# Fitting a minibinder to a DUF1922 protein

The binder covers a mixed surface on its target, a DUF1922 domain-containing protein from the TACK group of archaea. Strands, loops and one face of a helix present hydrophobic side chains, with lysines and arginines scattered among them. The binder is a helical miniprotein of 69 residues.

Target sequence: MTKWKRFSDVNAMTAFVIVGCQKCGGLSVAKIGQKTKMCPYCGTRIRLDKAKRLASANNAREASIILRKLKEKAAEKR

Starting binder: SNEDEAVEKIEKLIVKAVKIGRKDPEAAIKLLREIQRLIMKAYEEGKLSKEDAENLLFDAEILIDYFAN

Predicted structure:
């Protein structure tokens, strides 16, 4: 049975979005097609059809890089 | 219901690991790797759907990368 085949299955198109939690502002990554996700920072359910999308990515590695850059930018605002 | 219970338990563990990571990123990484093992075990036991397991494993992997850098 197919295990998780990250690179061959997701590299062809936009597969991920970076979203902001409406309660705490925490940034997280969601897959395209996912309907809800739990915010890992505060535990609130995020409705992905209504969430603000801050960026998109073609694969998981790109999503990780974008998320880190956005968090570094937010930390510099002090 | 049984699947929802497994998802909720794992989600609570992830939130706890993130709170620990605020002061101790290495501890958070260790906890998140253990959480990934628990996700795989729950999937093999039929307590998680493939989609739920993949989403939870992905969330944990993103957080591991975050705390490592």
């Amino acid at each position: 049975m197919t295990k998780w085949k990250r690179f061959s299955d997701v590299n062809a198109m936009t597969a991920f979005v970076i979203v902001g939690c409406q309660k705490c502002g925490g940034l997280s990554v969601a897959k395209i097609g996912q309907k809800t996700k739990m915010c890992p920072y505060c535990g609130t359910r995020i409705r992905l059809d209504k969430a603000k999308r801050l960026a998109s990515a073609n694969n998981a590695r790109e999503a990780s890089i974008i998320l880190r850059k956005l968090k570094e930018k937010a930390a510099e605002k002090r | 219901s049984n699947e929802d219970e497994a998802v909720e338990k794992i989600e609570k563990l992830i939130v706890k690991a993130v709170k620990i990571g605020r002061k101790d990123p290495e501890a958070a990484i260790k906890l998140l790797r253990e959480i990934q093992r628990l996700i795989m075990k729950a999937y093999e036991e039929g307590k998680l759907s493939k989609e739920d397991a993949e989403n939870l494993l992905f969330d944990a992997e993103i957080l591991i990368d975050y705390f490592a850098n």

On the binder's helix 1, E11, V15 and V18 lie along the target's M38, P40 and Y41, and E11 pairs with target R45. On helix 3, F58 and I62 cover the area around target V29, D59 pairs with target K37, and Y66 rests against target K71.

Each variant makes one replacement in the baseline, the best binder so far. All structures, and all verdicts on whether binding rises, falls or holds, are computed rather than measured.

## The target's K37–R45 stretch and F7

Problem: A basic question to begin: what does D59E do to predicted affinity?

Solution: It raises it, and this variant becomes the baseline. Both acids form a salt bridge from helix 3 to target K37. Meanwhile, binder E11 gains a hydrogen bond to the backbone of target M38, and binder K12 settles against that methionine. Glutamate's extra carbon may preserve the charge pair while letting helix 1 sit better.

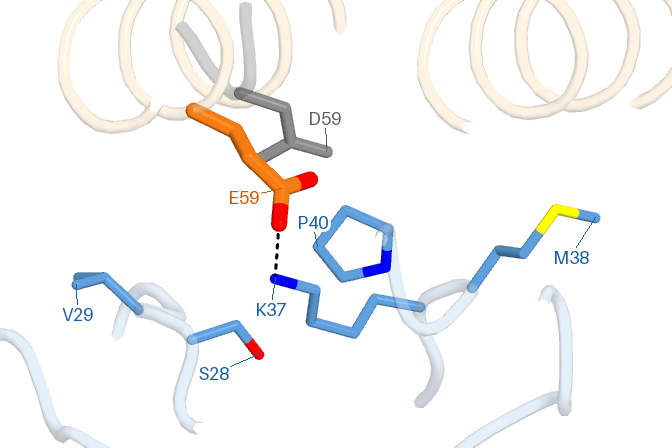
D59E, with the old side chain in gray, the new one in orange, and target residues including K37, M38 and P40 in blue. These views use one predicted model apiece and draw its polar contacts as dashes; the description keeps to bonds found in a majority of the models.

Problem: True or false: relative to the baseline, Y43H is predicted to favor binding.

Solution: False; predicted binding is about the same, and the baseline stays. The helix 2 tyrosine touches target F7, whereas histidine finds no lasting partner. Elsewhere, binder F58 gains target A63, while binder R22 and N69 lose target Y41 and R68. The tyrosine's contact appears dispensable.

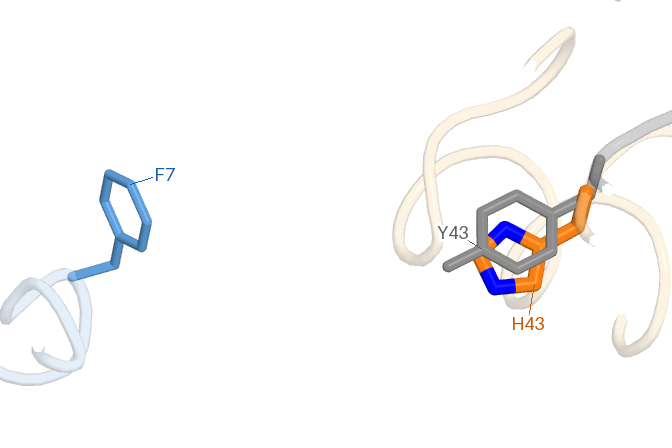
Y43H beside target F7.

Problem: Does V15E help or hurt?

Solution: It hurts predicted binding, so valine stays. From helix 1, V15 nestles against target M38 and P40. Glutamate keeps P40 and hydrogen-bonds to the backbone of target G43, but gives up M38. Binder M40 also reaches target W4. These gains probably cannot repay the cost of putting a charge on a hydrophobic patch.

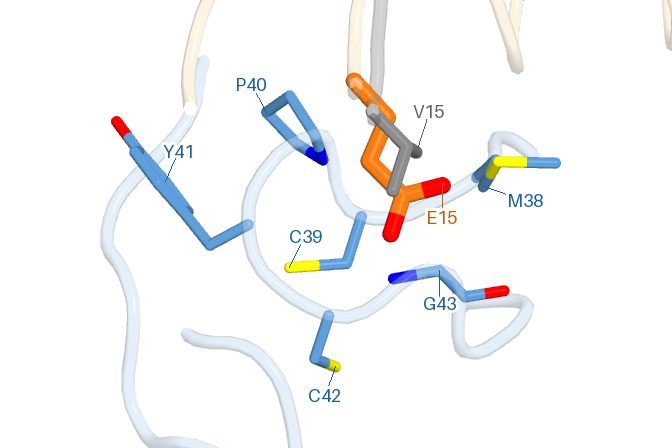
V15E with the target stretch from M38 to G43.

Problem: What does E11D do to predicted affinity?

Solution: It reduces it sharply, and the variant is dropped. On helix 1, E11 lies against target M38, hydrogen-bonds to its backbone and forms a salt bridge with target R45. Aspartate retains only the packing. It has the same charge but seems too short to reach either polar partner.

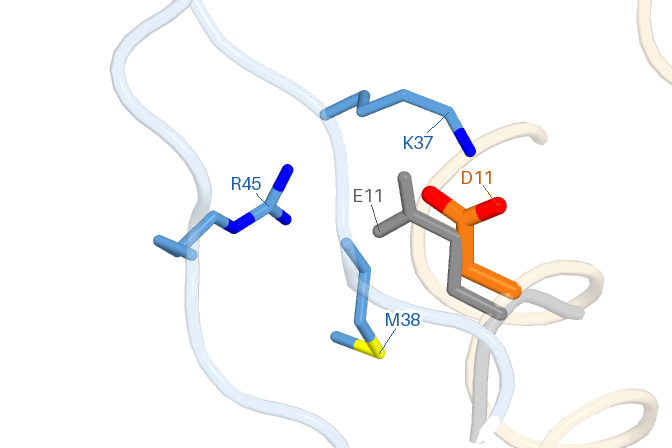
E11D with target K37, M38 and R45.

## Charged side chains on the binder's helix 3

Problem: True or false: E54D is expected to improve binding.

Solution: False; it is expected to make little difference, and the baseline stands. E54 touches target F7 and pairs with target K31, while the shorter aspartate holds neither. A salt bridge can be worth little when water competes for both charges, which may be the case here.

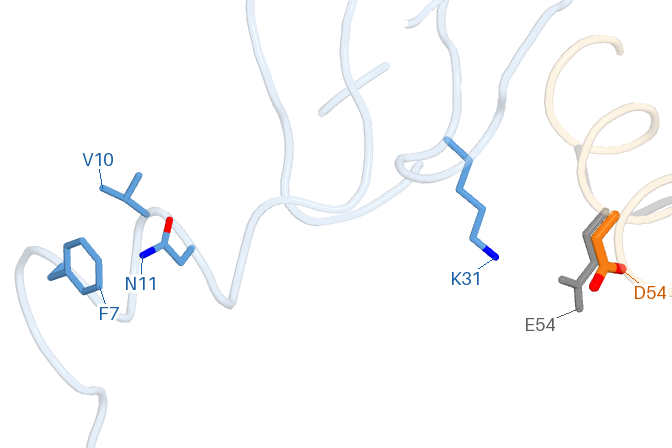
E54D with target F7, V10, N11 and K31.

Problem: Does D65E help or hurt?

Solution: Neither, by the prediction, so D65 remains. Aspartate forms a salt bridge with target R68 in this baseline, whereas glutamate leans on target S64. Binder M40 and F58 also pick up target W4, and binder K50 pairs with target D9. Either the gains offset the lost bridge, or none of these contacts matters much.

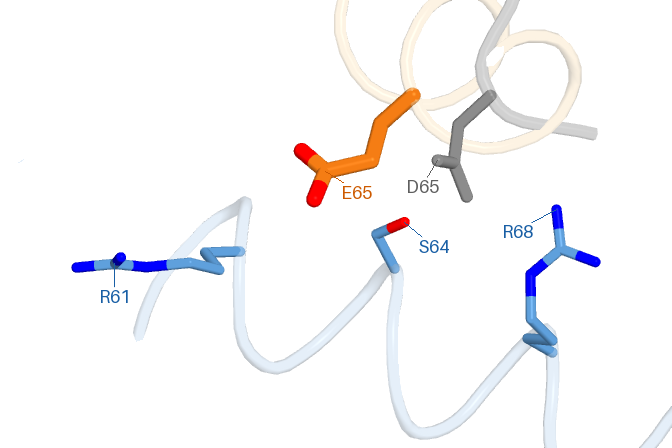
D65E with target R61, S64 and R68.

Problem: What happens to predicted affinity with K50Q?

Solution: It holds roughly steady, and the baseline is unchanged. Lysine lies against target F7, while glutamine has no persistent contact. As at binder positions 43 and 54, letting go of F7 carries no evident cost.

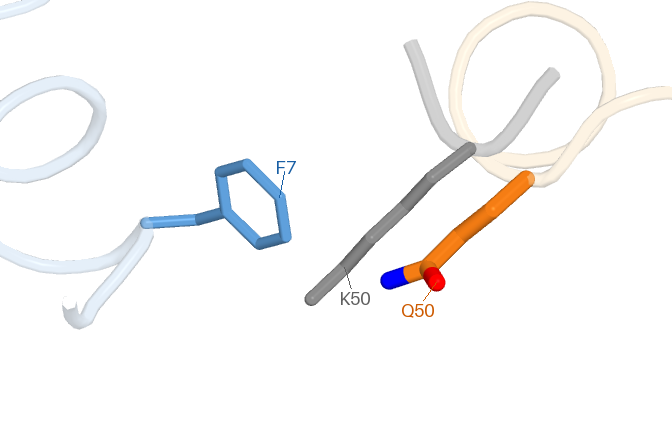
K50Q beside target F7.

Problem: True or false: E59Y would favor binding in the model.

Solution: False; it strongly disfavors modelled binding, so E59 stays. Tyrosine removes the charge that pairs with target K37 and adds a bulky ring. Either could be responsible, but the variant cannot be placed reliably on the target, so its contacts are unknown.

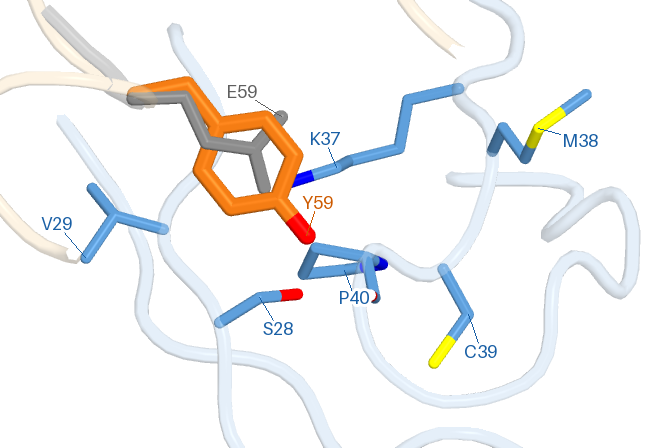
E59Y, with the variant overlaid on the earlier design's pose, near target V29, K37 and P40.

## Hydrophobic contacts along the target's helix

Problem: Does Y66L help or hurt?

Solution: It helps predicted binding, and L66 joins E59 in the baseline. Near the end of helix 3, tyrosine touches target K71, while leucine touches both K71 and target L67. Binder N69 loses its contact with target R68. A compact aliphatic side chain may fit this face better, and leucine also favors helical structure.

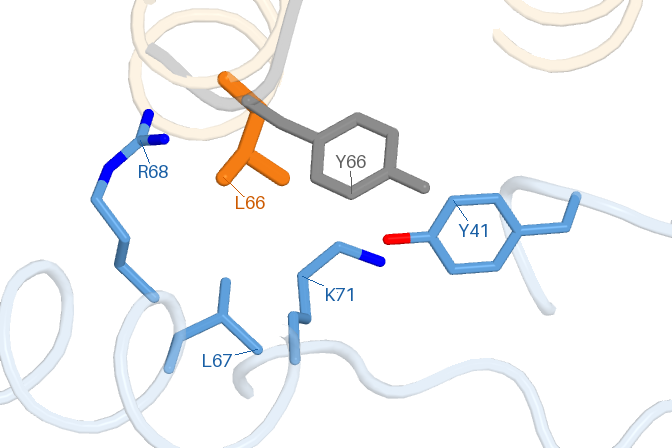
Y66L with target Y41, L67, R68 and K71.

Problem: What does F58L do to computed affinity?

Solution: It raises it, and L58 is carried forward too. Phenylalanine on helix 3 contacts target F16, V29 and A60, and leucine keeps only F16 and A60. Binder I62 and D65 also lose their contacts with target S64. The contacts alone do not explain the gain, though a smaller side chain might sit with less strain.

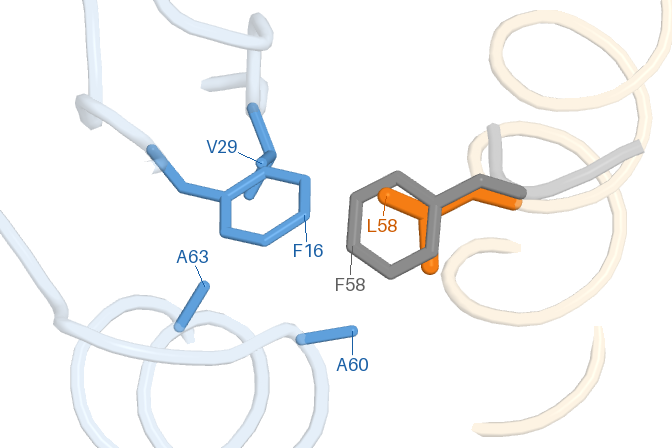
F58L with target F16, V29, A60 and A63.

Problem: True or false: with L58 in place, L66Y is predicted to favor binding.

Solution: False; predicted binding is far weaker, and L66 stays. Both residues touch target K71 in this comparison, so the contacts offer no explanation. Still, leucine outperforms tyrosine here whether binder position 58 holds phenylalanine or leucine.

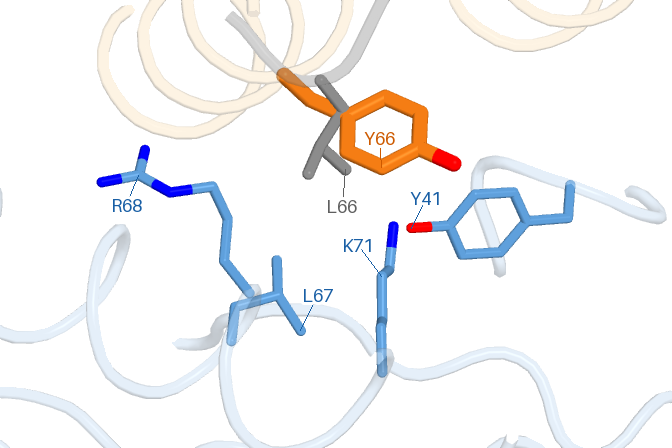
L66Y with target Y41, L67, R68 and K71.

## Polar positions on the binder's helices 1 and 3

Problem: Does E59D help or hurt in this baseline?

Solution: It hurts computed binding, so glutamate is retained. Aspartate still pairs with target K37 but no longer touches target P40, which binder L63 picks up. Binder N55 loses target Q34, and both the E11 hydrogen bond and the K12 contact to target M38 disappear. Those M38 contacts are the ones that arrive with D59E, supporting the idea that length at position 59 helps seat helix 1.

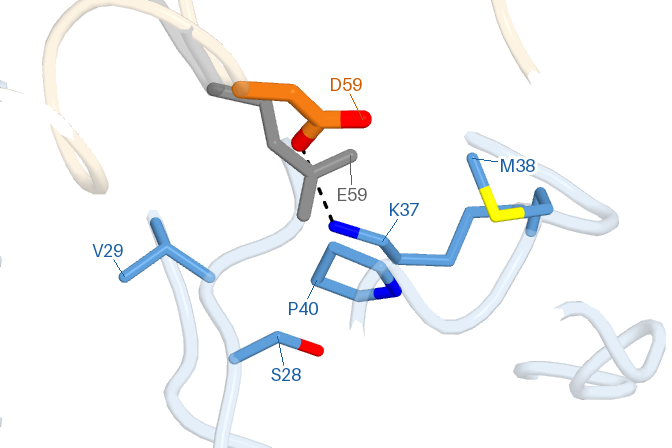
E59D with target residues including K37, M38 and P40.

Problem: How does predicted affinity respond to E54W?

Solution: It falls, and the variant is set aside. In this baseline, E54 on helix 3 only grazes target K31. Tryptophan reaches target F7, S8 and F16, so lost contact is not the explanation. Since aspartate is tolerated here, the trouble may be the ring's bulk or the missing negative charge.

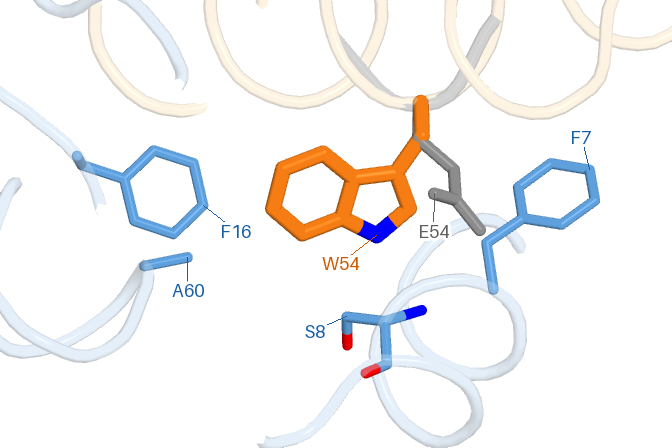
E54W, with the old binder overlaid on the new pose, near target F7, S8, F16 and A60.

Problem: True or false: D65L is expected to strengthen binding.

Solution: False; it is expected to weaken it greatly, so D65 stays. Leucine trades the salt bridge with target R68 for packing against target A60 and S64. Binder I62 regains S64, but binder L66 loses target K71. Glutamate also lacks the bridge and is tolerated in an earlier baseline, so a negative or polar side chain may matter more than that particular pairing.

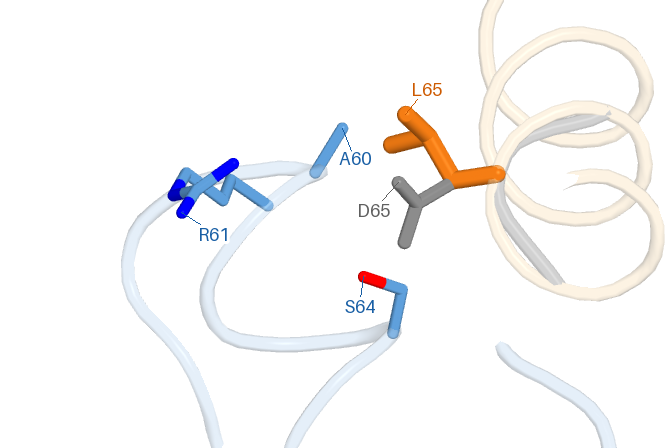
D65L, with the old binder overlaid on the new pose, near target A60, R61 and S64.

Problem: Now that the binder carries L58 and L66, does E11D help or hurt?

Solution: It hurts predicted binding badly, and E11 is kept. Glutamate still engages target M38 and R45, whereas the aspartate variant yields no trustworthy arrangement of the complex. Insufficient reach is again plausible, though there are no new contacts to check it against.

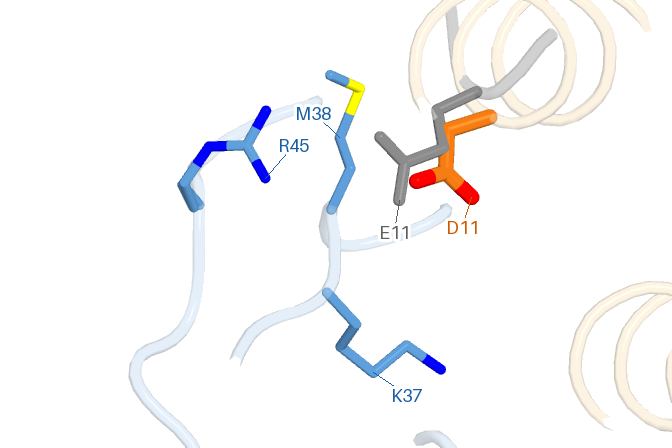
E11D near target K37, M38 and R45.

Problem: What does N55L do to predicted affinity?

Solution: It reduces it steeply, and the baseline stands. Asparagine on helix 3 sits against target Q34. Leucine instead contacts target F16, V29 and A30, while binder Y43 and K50 gain target F7 and binder L58 gains V29. The added contacts do not account for the drop, although leucine may draw the binder into a less favorable position.

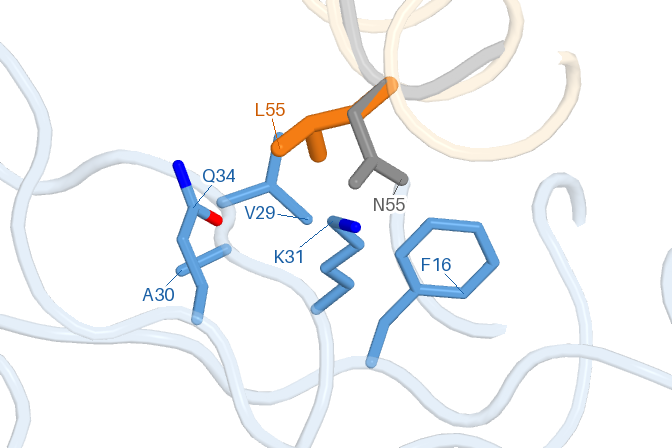
N55L, with the old binder overlaid on the new pose, near target F16, V29, A30, K31 and Q34.

## The whole interface

The best design overall carries F58L, D59E and Y66L. It is predicted to bind far better than the starting binder, and its interface is modelled with confidence.

Final binder: SNEDEAVEKIEKLIVKAVKIGRKDPEAAIKLLREIQRLIMKAYEEGKLSKEDAENLLLEAEILIDLFAN

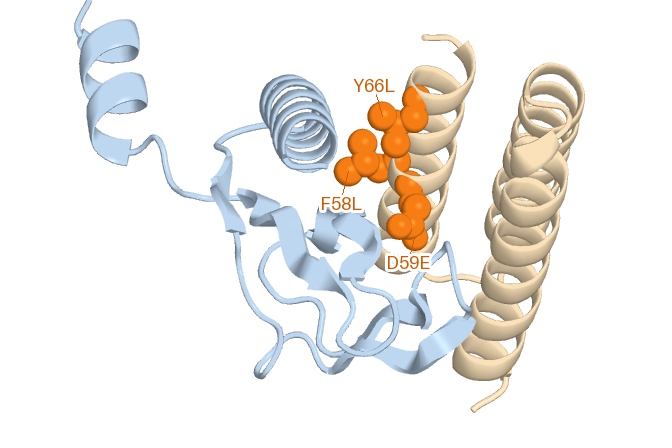
The final complex, with the target in pale blue, the binder in pale orange, and the side chains changed by F58L, D59E and Y66L as orange spheres.

The predictions favor a binder with two long acidic side chains: E11 to reach target R45 and the M38 backbone, and E59 to pair with target K37. Aspartate is poorer at both positions, and tyrosine is much poorer at 59. They also favor modest aliphatic side chains, with V15 against target M38 and P40, L58 against target F16 and A60, and L66 against target K71. Binder position 65, near target R68, accepts either acid, and position 55 fares much better as asparagine than as leucine.

The replacements to avoid, by these predictions, are an acid at binder position 15, leucine at 55 or 65, and the aromatic rings tried at 54, 58, 59 and 66. Contacts with target F7 appear individually optional, and extra hydrophobic contact is no guarantee of better predicted binding.